# Editing a minibinder against a polysaccharide lyase 14 domain-containing protein

Our target is a polysaccharide lyase 14 domain-containing protein from Planctomycetota.

Target sequence: MTCLISTAISLSGQTPVERGLADKYAGDKGIEKDSNVILFTDFESDQWHKYFSGGKRTTVRVVNEDKERSFQPLQNKALQIKVRKGDHYGASIEYNFKDKTGSEPEEIYFRYYLRFGSDWDPRRGGKLPGIGGTYNRGGWGGRPSNGRNGWSARGQFKGQKEGKTPTGFYCYHADMQGKYGSAWIWQKDKLGYLENNRWYCIEQYVRMNTPEKNDGILRGWVDGRLAFEKTDVRMRDVPDLKIERIWINIYHGGTWAADSDDHLFIDNVVIAKQYIGPRLPLKNRK

Starting binder: GLEGLTEEELYHYIMNSPGEPVEFMLNKMEYHIRKAKEAPNAGTPEVKEILKRMKKLLKEFKKADYKRKEELFDEFVEVVDEFKKIN

Predicted starting complex, target first:
Amino acid sequence: MTCLISTAISLSGQTPVERGLADKYAGDKGIEKDSNVILFTDFESDQWHKYFSGGKRTTVRVVNEDKERSFQPLQNKALQIKVRKGDHYGASIEYNFKDKTGSEPEEIYFRYYLRFGSDWDPRRGGKLPGIGGTYNRGGWGGRPSNGRNGWSARGQFKGQKEGKTPTGFYCYHADMQGKYGSAWIWQKDKLGYLENNRWYCIEQYVRMNTPEKNDGILRGWVDGRLAFEKTDVRMRDVPDLKIERIWINIYHGGTWAADSDDHLFIDNVVIAKQYIGPRLPLKNRK
Amino acid sequence: GLEGLTEEELYHYIMNSPGEPVEFMLNKMEYHIRKAKEAPNAGTPEVKEILKRMKKLLKEFKKADYKRKEELFDEFVEVVDEFKKIN
Repeated sequence: MTCLISTAISLSGQTPVERGLADKYAGDKGIEKDSNVILFTDFESDQWHKYFSGGKRTTVRVVNEDKERSFQPLQNKALQIKVRKGDHYGASIEYNFKDKTGSEPEEIYFRYYLRFGSDWDPRRGGKLPGIGGTYNRGGWGGRPSNGRNGWSARGQFKGQKEGKTPTGFYCYHADMQGKYGSAWIWQKDKLGYLENNRWYCIEQYVRMNTPEKNDGILRGWVDGRLAFEKTDVRMRDVPDLKIERIWINIYHGGTWAADSDDHLFIDNVVIAKQYIGPRLPLKNRK
Repeated sequence: GLEGLTEEELYHYIMNSPGEPVEFMLNKMEYHIRKAKEAPNAGTPEVKEILKRMKKLLKEFKKADYKRKEELFDEFVEVVDEFKKIN
């Protein structure tokens, strides 16, 4: 049976939905058994934190309800991440490939579901989950990438525009100028502009460049629609830099005190060797 | 100050402000201490000494201001490199 991805259909002349390996698993049930899937969690297990390499914070909870945030679950439980009034950090939960699998890949797909709570105010921006290889050295915190020290392609969000939160990649790469990363909003059809109180399927793809060459790839999808593609990224000049980790990083930026608490929710996290795509809905939960 | 920065410059400063780097550094120090404790050679004098140095740096990091935190983290990374040579 040949995959039908080549027949993607645009219903309104906009970017079409791309179906992926998740189509074989209604409701993501059994997706962890797929030979191309490295990690799946829907946070239903009390042991979900053992799937990760640490970094859990006290403001991270698994919830099945939150009336104050008008929370509606994807299925049952979700990871709730809170940034407290006056704080910057919600989470920094990592999946370290060497720790969990013994090796580091040179390309990877990372999908998660994201819901901004009703109280979400992006203010001046911050970080969302992403992919990286910083090796304690370059590609973060004003430590520029130079091709030999590290890189990162984290999600980002910016201050509200027309009632929505703009999102995209914040990337440290070897062609950066100065000490800060490049901010690449997912502009195609404004797909990266997200509303509160709605679940979105976010998927990211990284392929490492051939050392010293500008042939690395970043891709981003929202609800299965390709929202961003860049095929000329240089992350490394040495082969030792690979994909170190997936990074569930929630950082609410700025030096100003936040006016109030902010919440967001994450669910159905998948790390895989092939495009995952949106979850196939399940009418009756089993 | 931050006076005179463009919106873009301010955004980049915000994205890389001290709060984010501090939490990242702390998580990395805790991660590497855990990995050294779990190493097959954790019982050797060499790894025990490395763990002692790592734990001391973490204690000092928690008390230090941001500029000193960066220096302590860089020193911690040198200890991680030493650990990697014997593990």

Every structure and binding outcome here is a prediction, with no experimental measurement behind it.

## 1. Y31F

We begin with Y31F, removing the hydroxyl from a helix 2 tyrosine that grazes the target's S53, N96 and D99. Carrying it, the predicted complex appears far less stable than with the parent sequence, our best design so far. No reliable pose emerges, so contacts cannot tell us why. We discard the edit.

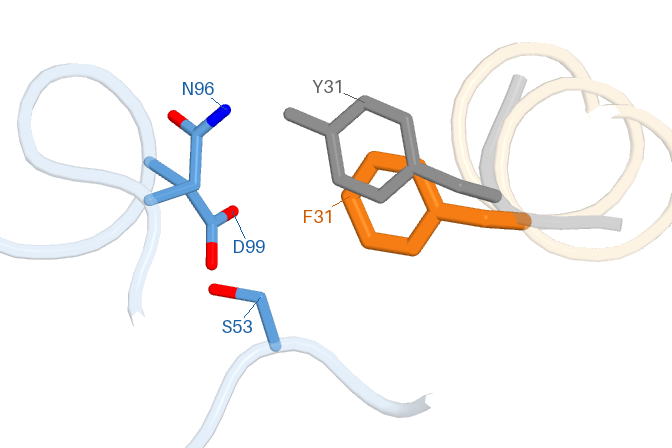
Y31F laid onto the earlier pose, with the old side chain gray, the new one orange, and target S53, N96 and D99 blue. In every panel, a dashed line is a polar contact in that particular model; the description keeps to bonds found in a majority of the models.

## 2. F24Y

Now F24Y adds a hydroxyl to a helix 2 ring resting against the target's W140, R245 and W247. The predicted effect on the binder's hold? Far looser. The mutant cannot be placed reliably, leaving the cause open, and we keep F24.

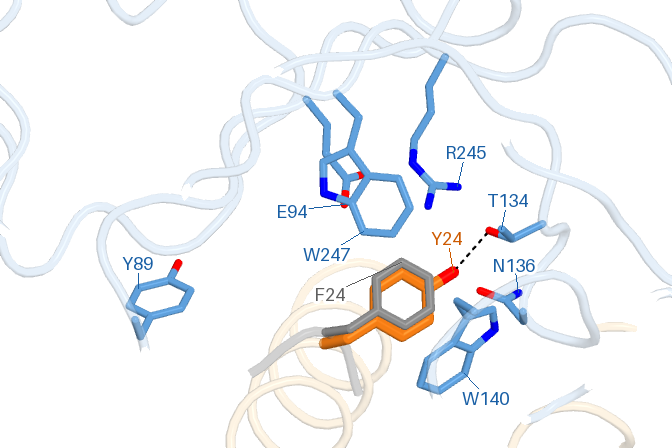
F24Y near target W140, R245 and W247.

## 3. Y11P

In helix 1, Y11 hydrogen-bonds to the target's Q156 and F157 backbone and lies against K158 and Y170. With Y11P in place, the binder is predicted to underperform the parent sequence. Proline only skims target K158, and the neighboring binder residues L10 and H12 lose contacts too. Losing the ring probably hurts, and proline may also distort the helix.

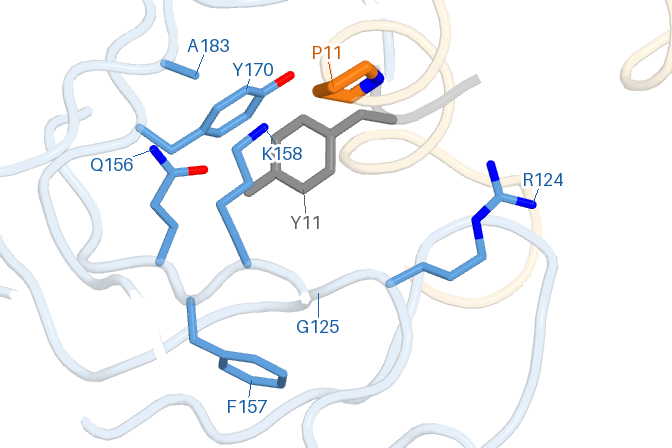
Y11P beside target Q156, F157, K158 and Y170.

## 4. N16G and F24Q

N16G removes a loop side chain that hydrogen-bonds to the target's Y170, Y172 and G142 backbone, while F24Q replaces the ring against target W140. Carrying both, the modelled complex appears less stable. Q24 still meets W140 and bonds to target N249, but G16 makes little contact, the binder shifts, and its Y11 loses its hydrogen bonds. Either edit could be responsible.

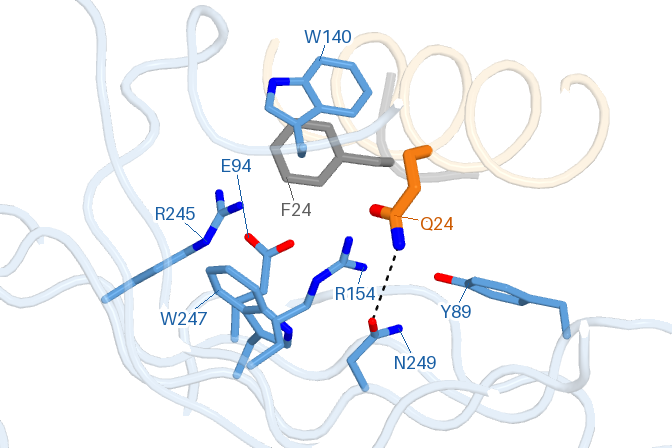
F24Q among target W140, R245, W247 and N249.

## 5. H12E and I14M

Back in helix 1, H12 hydrogen-bonds to the target's Y170 and G181 backbone, and I14 nestles against its R124, G253, G254 and W256. The change is H12E with I14M, and the predicted hold is far looser. E12 retains only target Y180, while M14 touches W256 and makes a backbone bond to G254. Lost hydrogen bonds and a poorer fit may both contribute.

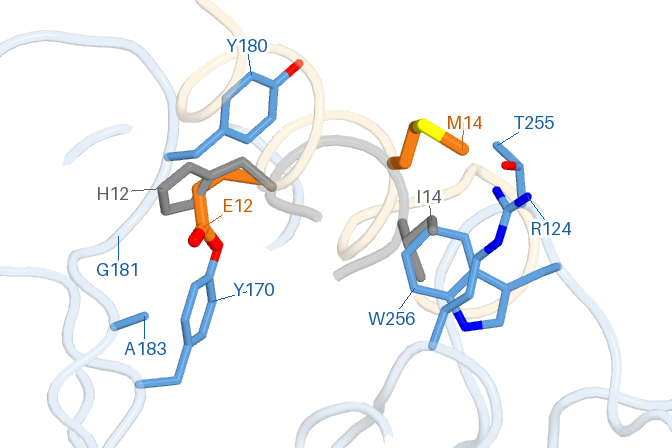
H12E and I14M with target R124, Y170, Y180 and W256.

## 6. E20H and F24H

In helix 2, E20 forms salt bridges with the target's K127 and R154, and F24 leans on its W140. With E20H and F24H in place, the binder is expected to fall far below the parent sequence. We have no dependable pose, but a mostly neutral histidine is plausibly a poor substitute for glutamate beside positive charges.

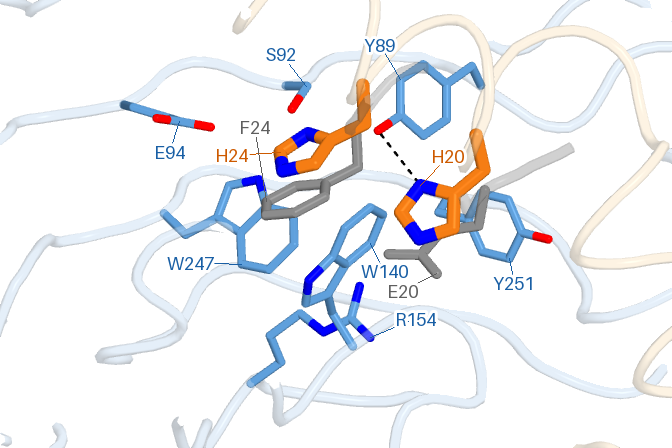
E20H and F24H near target Y89, W140, R154 and Y251.

## 7. M15T and E23I

M15, ending helix 1, lies against the target's G126, K127 and Y170, while E23 in helix 2 touches target Y89. Carrying M15T and E23I, the computed complex appears far less stable, with no trustworthy pose. Threonine may lack methionine's reach, though we cannot separate the edits. Our parent sequence is still the starting binder.

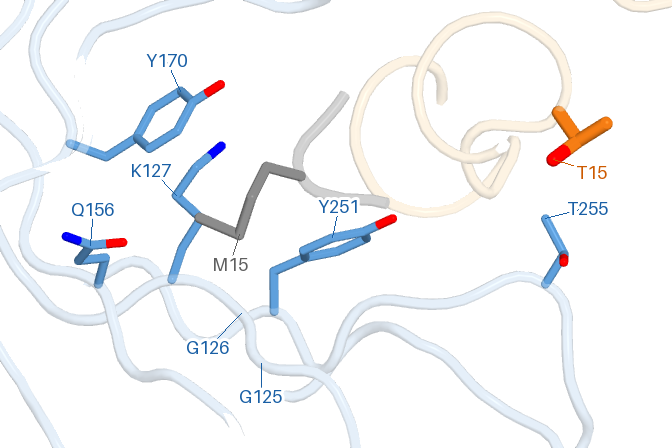
M15T laid onto the earlier pose, beside target G126, K127 and Y170.

## 8. K28Q and Y31F

K28 in helix 2 forms a salt bridge with the target's E94 but sits near its positive R245. We combine K28Q with Y31F, at the tyrosine grazing target S53, N96 and D99. The predicted hold is tighter, and this mutant becomes the parent sequence.

Q28 hydrogen-bonds to both E94 and R245 and touches target N136, while F31 settles against the residues tyrosine only brushed. A neutral amide can donate and accept hydrogen bonds, which likely suits this patch of mixed charge.

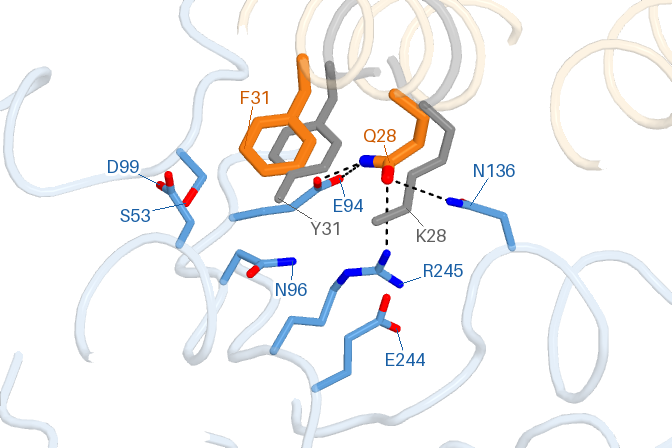
K28Q and Y31F with target S53, E94, N96, D99 and R245.

## 9. P21N

Early in helix 2, P21 now rests against the target's Y89 and Y251. With P21N in place, the binder is predicted to outperform the parent sequence, and we carry the edit forward. N21 lies against target W140 and G141 and hydrogen-bonds to the G141 backbone. That bond, which proline cannot donate, may explain the gain.

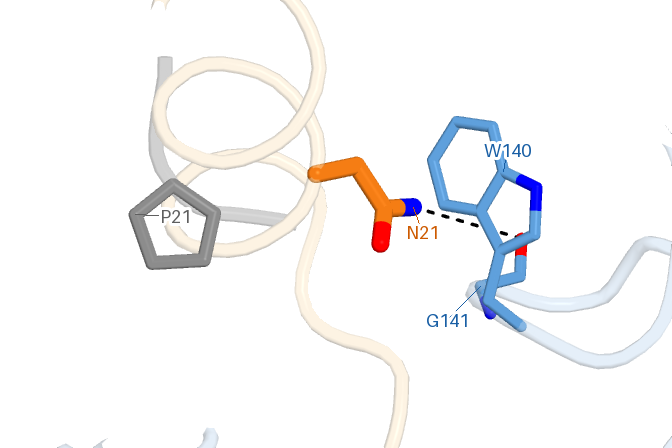
P21N beside target W140 and G141, with the old binder laid onto the new pose.

## 10. F31Y

F31Y restores the hydroxyl to the ring facing the target's S53, N96 and D99. The modelled complex appears about as stable as before, so F31 stays. Tyrosine contacts the same residues. Notice what this suggests: the gain in mutant 8 probably comes from K28Q.

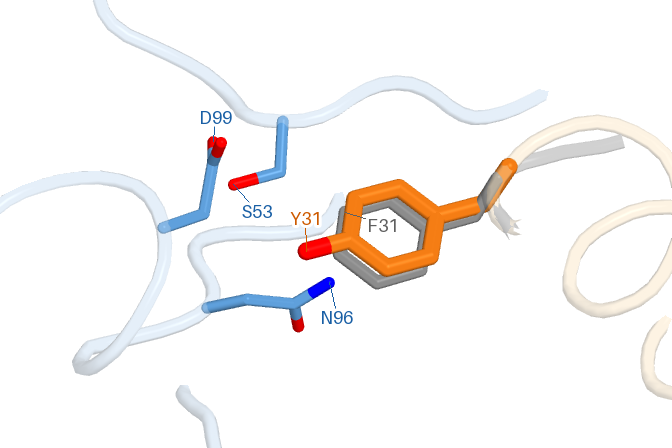
F31Y against target S53, N96 and D99.

## 11. N21H and E23M

Next, N21H replaces the amide bonded to the target's G141, and E23M the glutamate against its Y89. The predicted hold is looser. Both new side chains keep their packing partners, but the G141 hydrogen bond disappears. That fits our reading of P21N, although E23M may contribute.

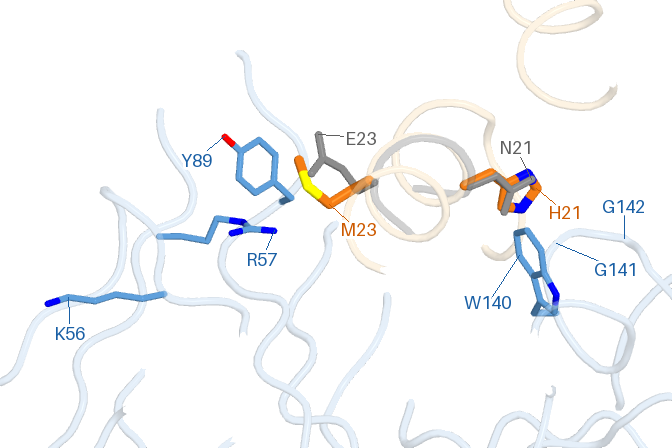
N21H and E23M near target Y89, W140 and G141.

## 12. I14E and F31Q

I14 now contacts the target's R124, G125, G253 and W256, and F31 covers its S53, N96 and D99. With I14E and F31Q, the binder is expected to underperform the parent sequence. E14 hydrogen-bonds to target G254 and T255, and Q31 to target E94 and N96. These bonds perhaps fail to repay the lost packing and the cost of stripping water from polar groups.

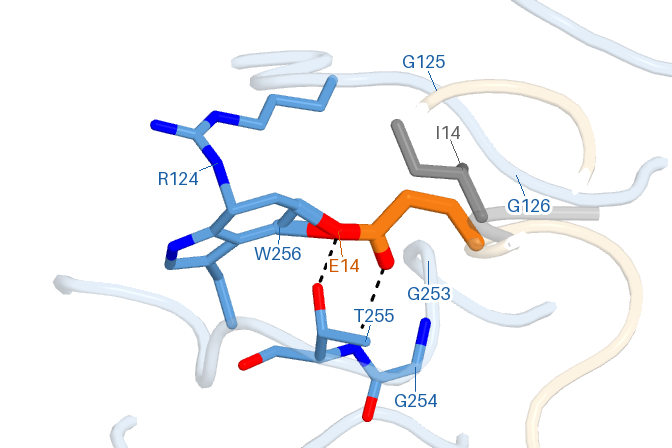
I14E among target R124, G254, T255 and W256.

## 13. F24Y and K35R

F24 touches the target's W140 and R245, and K35, farther along helix 2, pairs with target D99. Carrying F24Y and K35R, the predicted complex appears about equally stable, so the parent sequence stands. R35 keeps the salt bridge, while Y24 stays on W140 and hydrogen-bonds to target T134 and N136. Compare mutant 2: tyrosine's cost seems to depend on context, whether K35R or the edits already adopted.

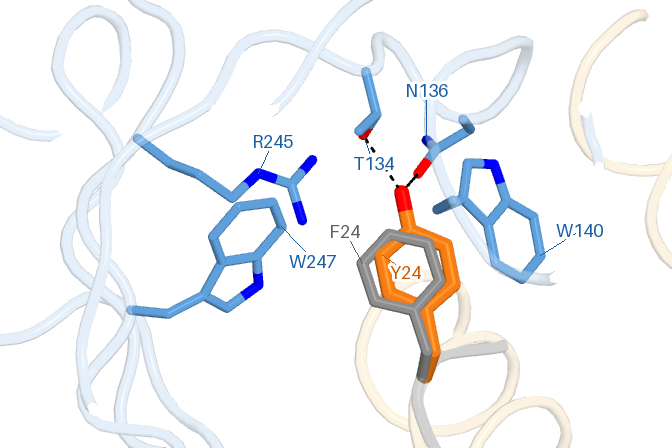
F24Y with target T134, N136 and W140.

## 14. I14N and M25Y

I14N puts an amide where isoleucine meets the target's R124 and W256, and M25Y enlarges a helix 2 residue on target W140. The computed hold is looser. N14 bonds to the target backbone at G254 and T255 but leaves R124 and G125. Y25 bonds to target R143, which loses its salbridge partner, binder E70. Either trade could be costly.

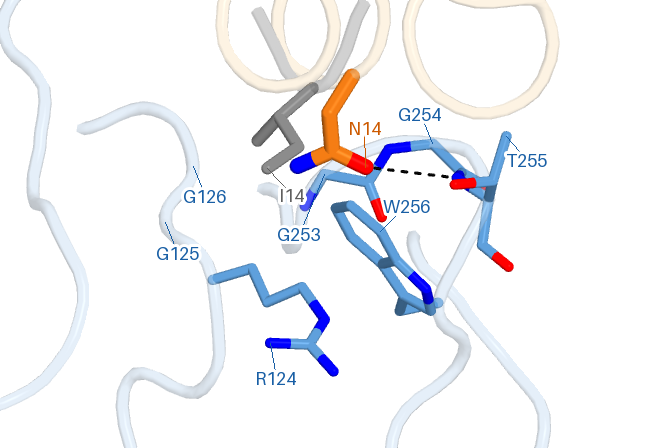
I14N near target R124, G125, G254 and T255.

## 15. I14L and S17P

I14L reshapes the side chain between the target's R124 and W256, while S17P replaces a loop serine bonded to the target's G254 backbone. With both in place, the binder is predicted to trail the parent sequence. L14 loses target G125 and W256, and P17 swaps the hydrogen bond for contact with target Y251. Altered branching or a stiffer loop might be responsible.

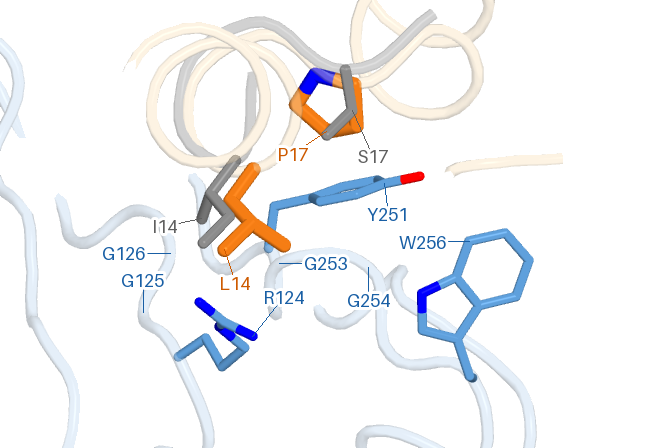
I14L and S17P beside target R124, Y251, G254 and W256.

## 16. I14V and F31L

I14V shortens that same isoleucine, and F31L removes the ring against the target's S53, N96 and D99. Carrying them, the modelled complex appears less stable. V14 keeps isoleucine's partners, whereas L31 hardly reaches target S53 and E94. That points toward the missing ring, without clearing valine.

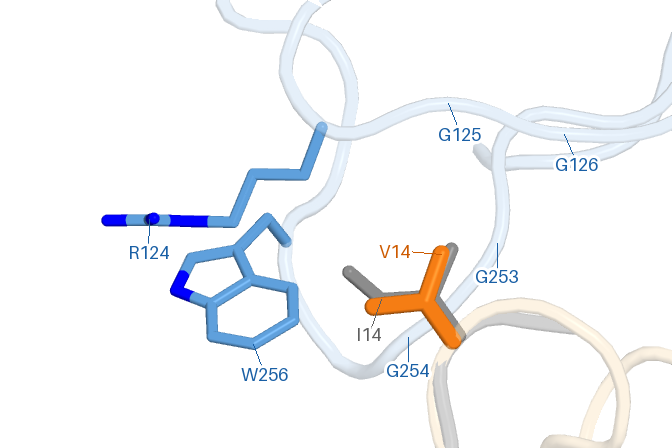
I14V with target R124, G125, G253 and W256.

## 17. L10F and H12F

In helix 1, L10 touches the target's W256, and H12 lies against its Y170 and Y180, hydrogen-bonding to Y170. We make L10F and H12F. The predicted hold is looser, and we keep neither. F10 still meets W256, but F12 leaves Y170, and binder N21 loses its bond to target G141. The missing hydrogen bonds are a plausible cause.

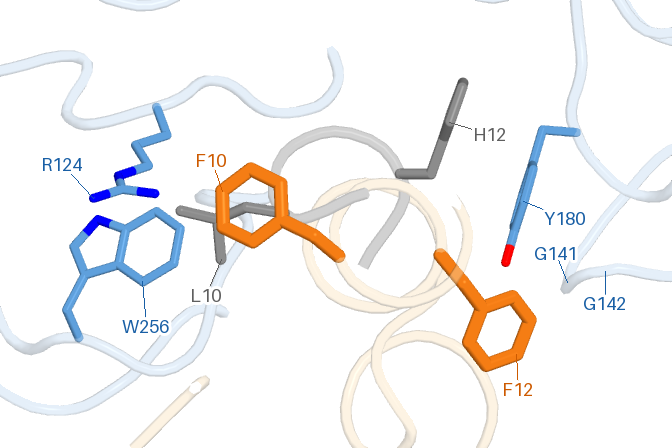
L10F and H12F near target G142, Y180 and W256, with the old binder laid onto the new pose.

## What the predictions favor

The best design carries K28Q, Y31F and P21N, and is predicted to bind far better than the starting binder.

Final sequence: GLEGLTEEELYHYIMNSPGENVEFMLNQMEFHIRKAKEAPNAGTPEVKEILKRMKKLLKEFKKADYKRKEELFDEFVEVVDEFKKIN

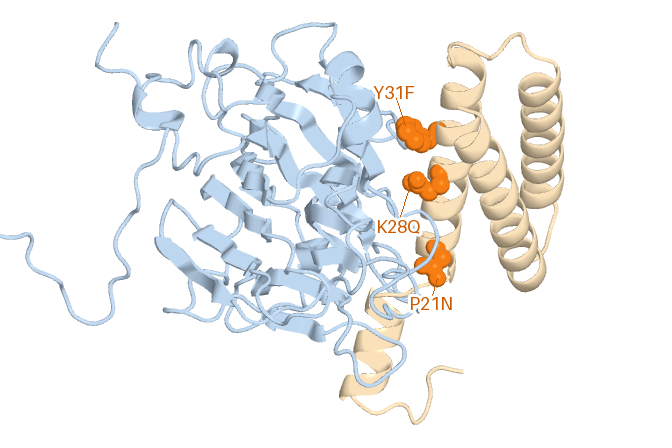
The final complex, with the target pale blue, the binder pale orange, and side chains differing from the start as orange spheres.

So what does this target want? The predictions most clearly favor neutral amides on helix 2: N21 to reach the target's G141 backbone, and Q28 to bridge its oppositely charged E94 and R245. Alongside those, position 31 accepts phenylalanine or tyrosine, while mutants lacking the ring fare worse. F24 is the safer choice against target W140, with tyrosine tolerated only in one setting. On helix 1, the predictions favor Y11 against target Q156 and Y170, and disfavor proline there.

The remaining evidence comes from paired edits, so treat it more cautiously. It favors E20 beside target K127 and R154, hydrogen-bonding H12 and N16 at target Y170, a long nonpolar M15, and isoleucine at 14 between target R124 and W256. Avoid trading that packing for polar contacts: mutants with glutamate or asparagine at 14 gain hydrogen bonds and are still predicted to bind less well.